The nanobody covers a patch of a bacterial DUF4326 domain-containing protein formed by a helix with acidic and nonpolar side chains, a neighbouring strand and adjoining loops. All structures and outcomes described here are computed, not measured.

Target: MLGRYTIQRGVPLDALPRDIREGVRQDTRKHTRHCLRPDAALVGPLLATPPESPARDAASRVFARAYRETLRQRFAIDRAPFDALADLARTRSVYLGCNCPTAKNPNVQHCHTALALEFLAEHFPDLRIVHP

Starting nanobody, numbered sequentially along the chain: QVQLQESGGGLVQAGDSLRLSCAASGRPLRAYGVGWFRQAPGKEREFVAASNYETYYADSVKGRFTISRNNAKNTVYLQMNSLKPEDTAVYYCVASLLQGGYDDYDPDSYVYWGQGTQVTVSS

The predicted pose of the binder on its target:
Amino acid sequence: MLGRYTIQRGVPLDALPRDIREGVRQDTRKHTRHCLRPDAALVGPLLATPPESPARDAASRVFARAYRETLRQRFAIDRAPFDALADLARTRSVYLGCNCPTAKNPNVQHCHTALALEFLAEHFPDLRIVHP
Amino acid sequence: QVQLQESGGGLVQAGDSLRLSCAASGRPLRAYGVGWFRQAPGKEREFVAASNYETYYADSVKGRFTISRNNAKNTVYLQMNSLKPEDTAVYYCVASLLQGGYDDYDPDSYVYWGQGTQVTVSS
Repeated sequence: MLGRYTIQRGVPLDALPRDIREGVRQDTRKHTRHCLRPDAALVGPLLATPPESPARDAASRVFARAYRETLRQRFAIDRAPFDALADLARTRSVYLGCNCPTAKNPNVQHCHTALALEFLAEHFPDLRIVHP
Repeated sequence: QVQLQESGGGLVQAGDSLRLSCAASGRPLRAYGVGWFRQAPGKEREFVAASNYETYYADSVKGRFTISRNNAKNTVYLQMNSLKPEDTAVYYCVASLLQGGYDDYDPDSYVYWGQGTQVTVSS
């Protein structure tokens, strides 16, 4: 199974919901080496727009297109980390981590983890995926 | 799924060297963090070494054991020098995703385990 969870600073592991605590957590934030991380250059312009505004709606569409293209390119160059993640998800509950929702980024549907789950559903149709 | 098979165990004298090998199959090893654990009779599994983005060793083996990997051969190695009777154990090759929120020292963080190879060090 693949899903997402919210990473919160200073929250200990034992304070997480049981299913997330007992699952395999994956930090996918922009500063990690994770294959699903967004490019930091894409995140800055998005977060510079006011949340819940027409400018944010437009920036989110640009981000979503660019992020999907980034994943397509990484997958075409080296699919091995994507295959390893999918294999793990066939036997374990795997949760993709991001800080969302936050005041600056309140809509989880616009989060890169939501887009990553869509990408994985497309390329690995046998996976059980829980979309936000 | 990645599958792991250890080899190179045996009976040796104290002070000898051994090299363990772990052949990975099914998936490219480069997508995985890898390591070695050991279990002596009547004891819990003990961390030995890990090779992820960095290399880590248990204090009891630092300076004597070396983990290495050859991603082109899909193989992980443990070079064990200056062996002691206390190193007697079953040695397990282990793997998990190269990235994630896991503790390299915790055996429960590793999803994939080999069958183990026996190392016996006589005095």

The target helix includes Ala80 to Leu88, the strand Val24 to Asp27, and the loops Arg33 to Cys35 and Asp78. Each mutant is made from the current lead, initially the starting nanobody.

The first mutant combines Y53F in CDR2, where tyrosine rests against the target's Arg33, with D104Y in CDR3, where aspartate has no lasting contact. Binding probably improves, and both changes enter the current lead. Phe53 keeps the Arg33 contact, Tyr104 makes no persistent contact, and the binder's Gly100 gains a backbone hydrogen bond to the target's Asp27. Neither change can be credited separately.

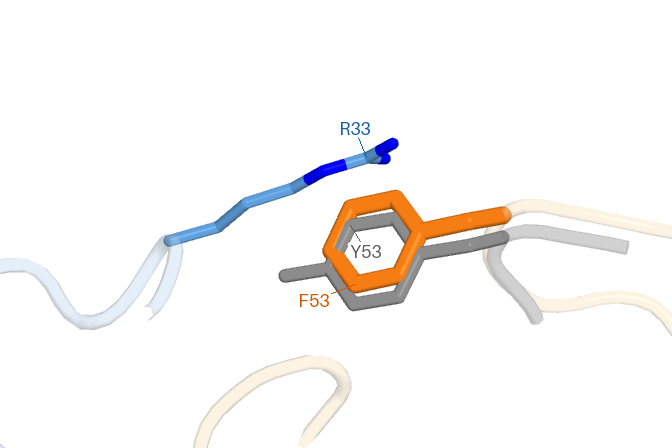
Y53F beside the target's Arg33, with the old side chain gray, the new one orange and target residues blue. The close-ups each come from a single predicted structure, whose polar contacts are dashed; the discussion ignores those that don't recur across predictions.

Q99H replaces a CDR3 glutamine that lies against the target's His34 and Cys35 and hydrogen-bonds to the backbone of Cys35 and Pro81. The mutant is predicted to be worse than the current lead. Histidine only grazes Gln26, Asp27 and His34, although the binder's Leu97 gains contact with Gln26. The ring apparently cannot reproduce the amide's hydrogen bonds.

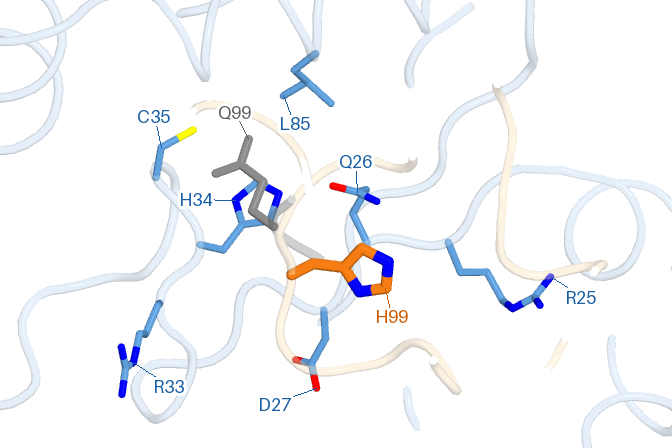
Q99H with the target's Gln26, Asp27, His34 and Cys35.

F53L exchanges the ring lying on the target's Arg33 for a branched aliphatic group. If tested, it should come out behind the current lead. Leucine scarcely reaches Arg33, suggesting that an aromatic face, which can stack with arginine, matters more than hydrophobicity alone.

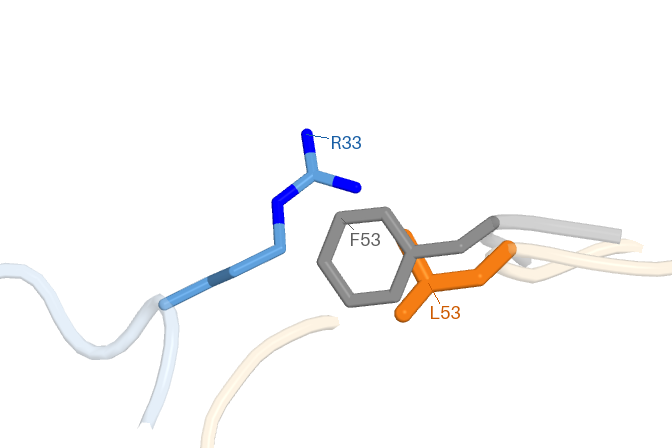
F53L beside the target's Arg33.

R30D reverses the charge of a CDR1 residue that forms a salt bridge with the target's Asp78. The binder is expected to bind much less tightly. It cannot be placed reliably on the target, plausibly because attraction gives way to repulsion between carboxylates.

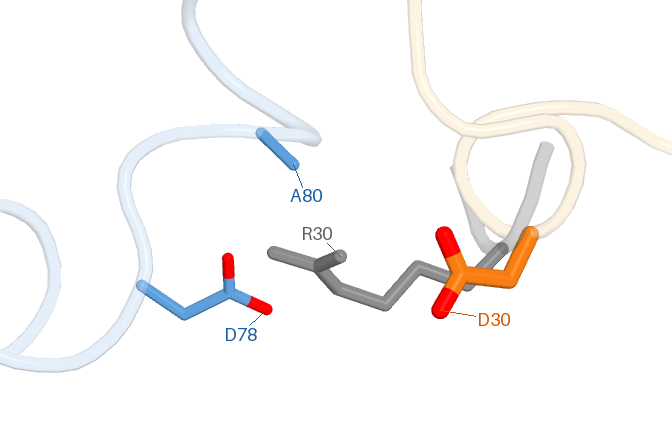
R30D laid onto the earlier pose, near the target's Asp78 and Ala80.

L97F enlarges a CDR3 residue seated on the target's Ala84, Leu85 and Leu88. The mutant is predicted to be much the weaker binder. Phenylalanine reaches Gln26, His34 and Pro81 but leaves Leu88. The binder also loses its Arg27 salt bridge to Asp83, its Gln99 bond to Pro81 and its Gly100 bond to Asp27, so the ring seems to unsettle the surrounding interface.

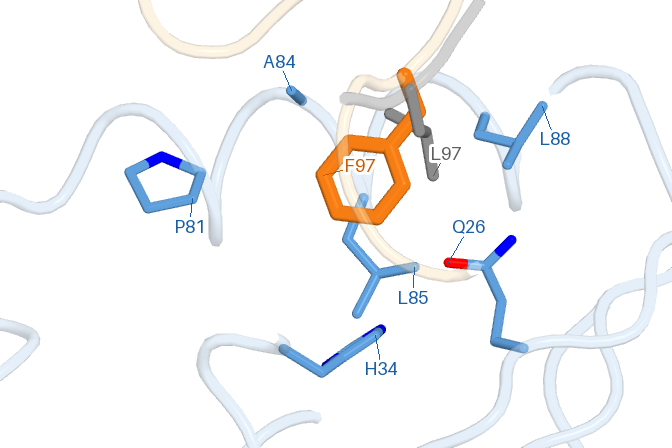
L97F with the target's His34, Pro81, Ala84, Leu85 and Leu88.

L97M puts a flexible, unbranched chain on the same nonpolar patch. Binding probably deteriorates. Methionine keeps leucine's partners and adds the target's Gln26, but the binder's Val111 loses Leu88. Leucine's compact shape may fit better alongside its neighbours.

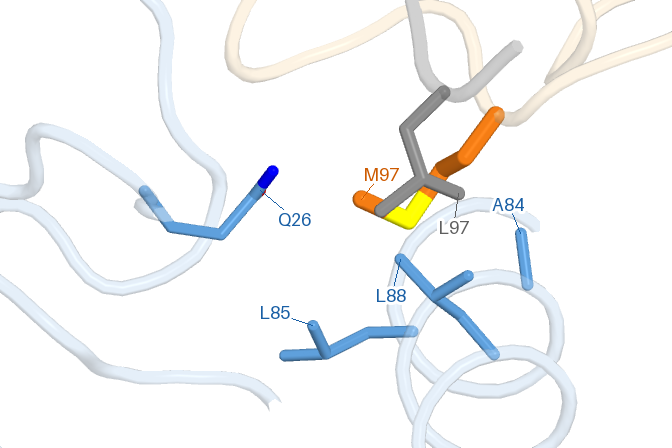
L97M with the target's Gln26, Ala84, Leu85 and Leu88.

P28E alters a CDR1 proline that brushes the target's Ala80, and the accompanying Q99K removes the amide bonded to Cys35 and Pro81. The prediction is far worse than for the current lead. No dependable binding geometry emerges. Lost hydrogen bonds or a new carboxylate near the acidic helix could each contribute.

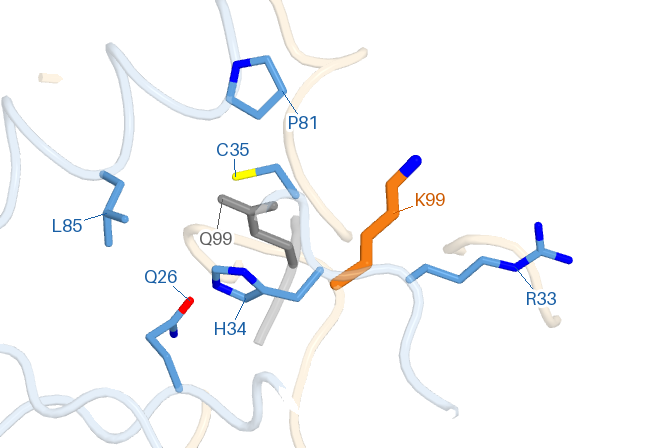
Q99K with the target's His34, Cys35 and Pro81.

G100Y and Y112R alter the CDR3 glycine bonded to the target's Asp27 and a tyrosine that skims Asp87 and Leu88. This mutant should fall far behind the current lead. Neither new residue holds a contact. The binder's Gln99 trades His34 and its Cys35 bond for a bond to Gln26, and its Arg27 loses the Asp83 salt bridge. CDR3 appears to shift, though either change could be responsible.

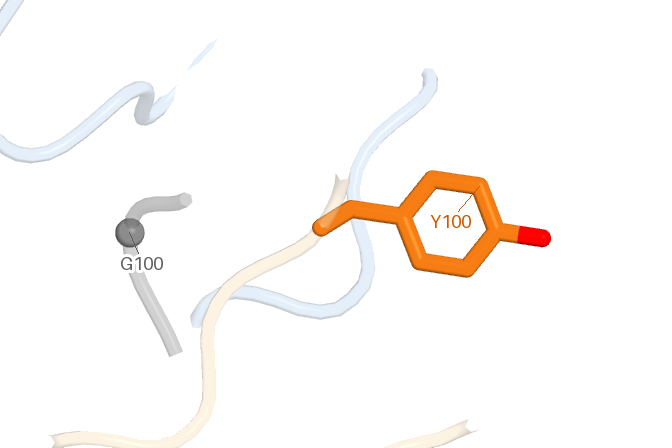
G100Y, with the old binder laid onto the new pose and no target residue close enough to draw.

Q99M substitutes a nonpolar chain for the glutamine bonded to the target's Cys35 and Pro81. The binder is expected to hold the target less tightly. Methionine touches His34, Cys35 and Pro81 without hydrogen-bonding, and the binder's Gly100 loses its bond to Asp27. Filling this space is apparently not enough without the amide.

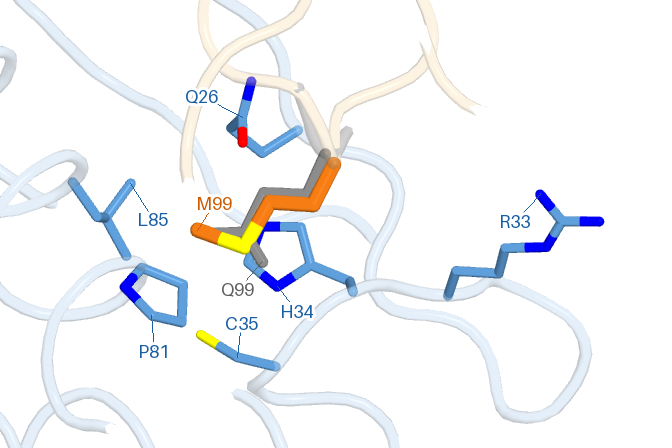
Q99M with the target's His34, Cys35 and Pro81.

G100T and Y112V place β-branched residues at the glycine bonded to the target's Asp27 and the tyrosine bordering Asp87 and Leu88. The mutant is the weaker binder in the prediction. Thr100 only brushes the target's Thr32 and Arg33, and Val112 has no stable partner. The binder's Gln99 loses His34 and its Cys35 bond, and its Gln1 loses a bond to the Asp87 backbone. A displaced loop is again plausible, but the changes are not separated.

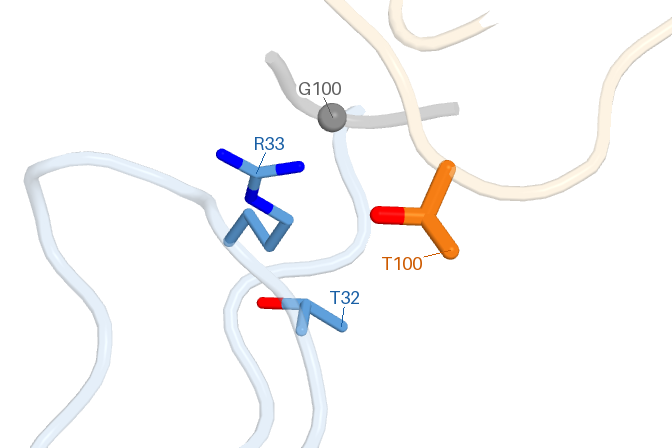
G100T near the target's Thr32 and Arg33, with the old binder laid onto the new pose.

F53E replaces the ring on the target's Arg33 with a negative charge. Binding probably weakens. Glutamate makes only marginal contact and forms no salt bridge, again suggesting that this arginine is best met by a ring.

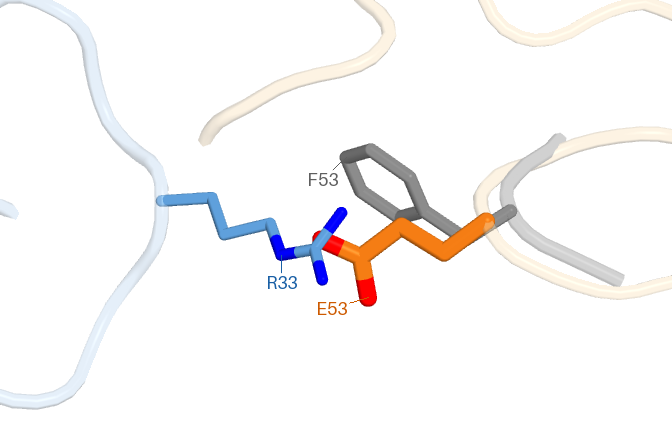
F53E beside the target's Arg33.

L97K introduces a charge where leucine meets the target's Ala84, Leu85 and Leu88. The computed outcome is far worse than the current lead. The binder's position becomes uncertain, probably because burying an ammonium group against nonpolar side chains is costly.

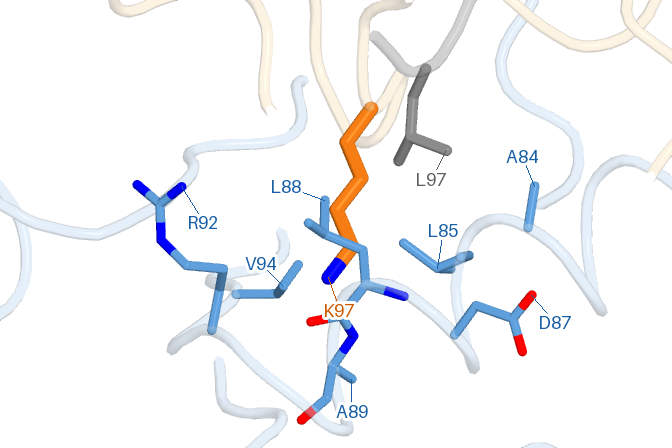
L97K laid onto the earlier pose, with the target's Ala84, Leu85 and Leu88.

A31W enlarges a CDR1 alanine that sits against the target's Ala80. If tested, it should finish well behind the current lead. Tryptophan spreads over Ala80, Asp83, Ala84 and Asp87, while the binder's Arg27 loses its Asp83 salt bridge and its Gln1 shifts toward Thr91. The added surface seems a poor trade for the disrupted charge pair.

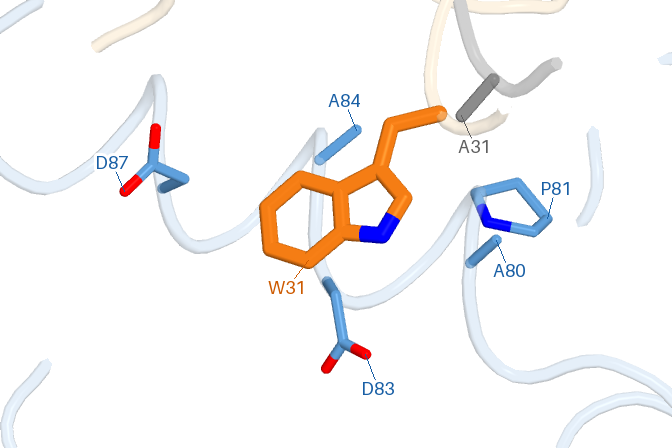
A31W with the target's Ala80, Asp83, Ala84 and Asp87.

G101N adds a side chain to a CDR3 glycine in glancing contact with the target's Arg25. The mutant is expected to bind about as tightly as the current lead, which is retained. Asparagine only skims Arg25 and Asp27. The binder's Gly100 loses its bond to Asp27, so that bond alone may not be decisive.

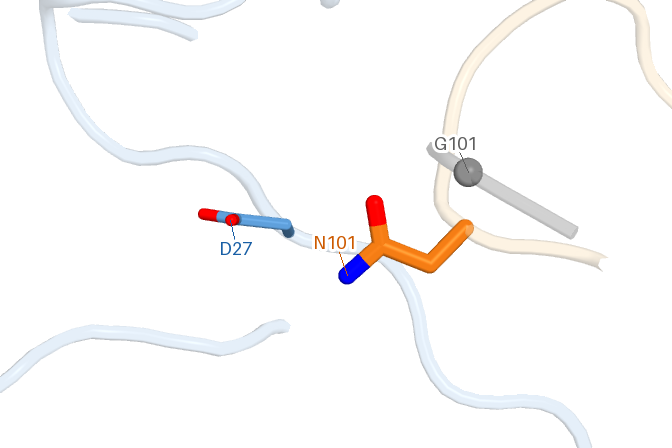
G101N beside the target's Asp27.

V111F enlarges a CDR3 valine that rests on the target's Leu88. The mutant is predicted to be the stronger binder and becomes the current lead. Phenylalanine keeps Leu88 and also reaches the target's Val24, probably burying more nonpolar surface between helix and strand.

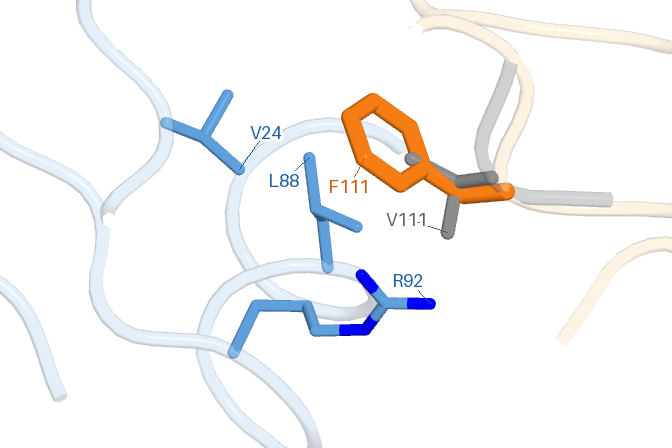
V111F with the target's Val24, Leu88 and Arg92.

A31D places a charge at the alanine facing the target's Ala80, while D106E lengthens a CDR3 aspartate with no lasting contact. Binding probably deteriorates sharply. No trustworthy arrangement of the complex is found. Asp31 is the likelier cause, since it would lie against a nonpolar spot near the target's Asp78, but it is not examined alone.

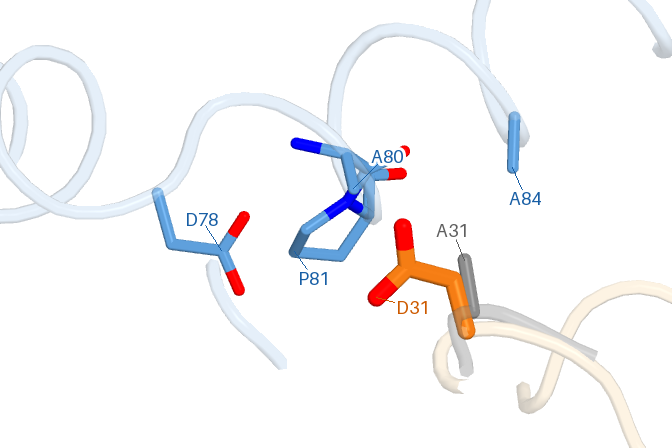
A31D laid onto the earlier pose, with the target's Asp78, Ala80, Pro81 and Ala84.

G100H alters only the glycine whose backbone bonds to the target's Asp27. The prediction is worse than for the current lead. Histidine settles against Thr32 and Arg33 instead, and the binder's Gln99 loses His34 and its Cys35 bond while bonding to Gln26 through its side chain instead of its backbone. Every replacement of Gly100 disturbs Gln99, suggesting that glycine permits the loop shape that positions it.

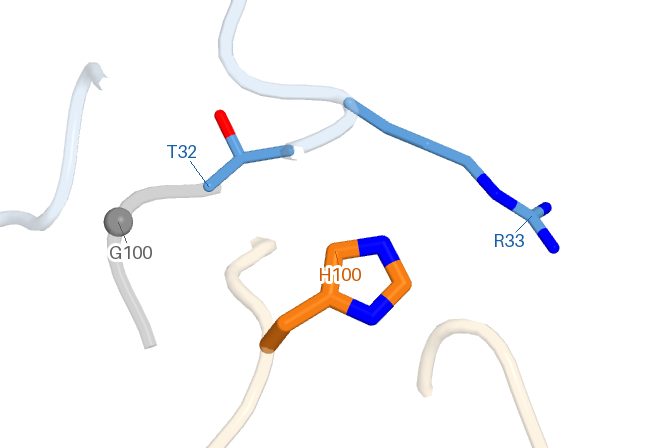
G100H near the target's Thr32 and Arg33, with the old binder laid onto the new pose.

The best design overall carries Y53F, D104Y and V111F. It is predicted to bind far better than the starting nanobody, with a confidently modelled interface.

Final sequence: QVQLQESGGGLVQAGDSLRLSCAASGRPLRAYGVGWFRQAPGKEREFVAASNFETYYADSVKGRFTISRNNAKNTVYLQMNSLKPEDTAVYYCVASLLQGGYDYYDPDSYFYWGQGTQVTVSS

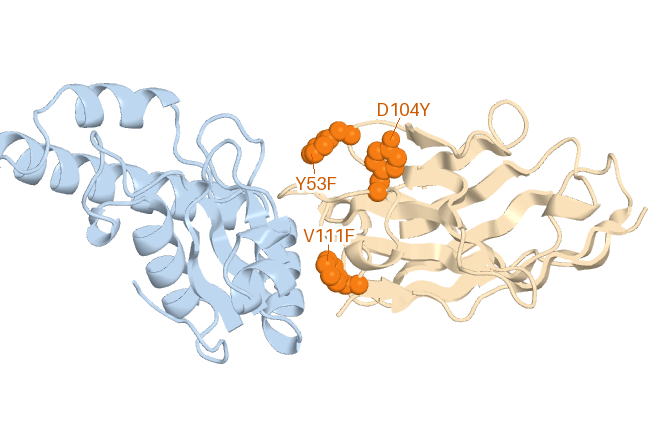
The final complex, with the target pale blue, the binder pale orange and side chains that differ from the start as orange spheres.

The predictions favor a binder that covers the target's nonpolar patch with closely fitted side chains: leucine at 97 on Ala84, Leu85 and Leu88, and phenylalanine at 111 spanning Leu88 and Val24. They favor glutamine at 99 for hydrogen bonds to the target's Cys35 and Pro81 backbone, glycine at 100, and an aromatic ring at 53 against the target's Arg33. In CDR1, Arg30 pairs with the target's Asp78, and Arg27, never itself changed, pairs with Asp83 and Asp87, while a small residue suits position 31. The predictions disfavor acidic residues in CDR1, bulk at 31, charge or an aromatic ring at 97, and side chains at 100, and they give little reward to new contacts that displace existing salt bridges and hydrogen bonds.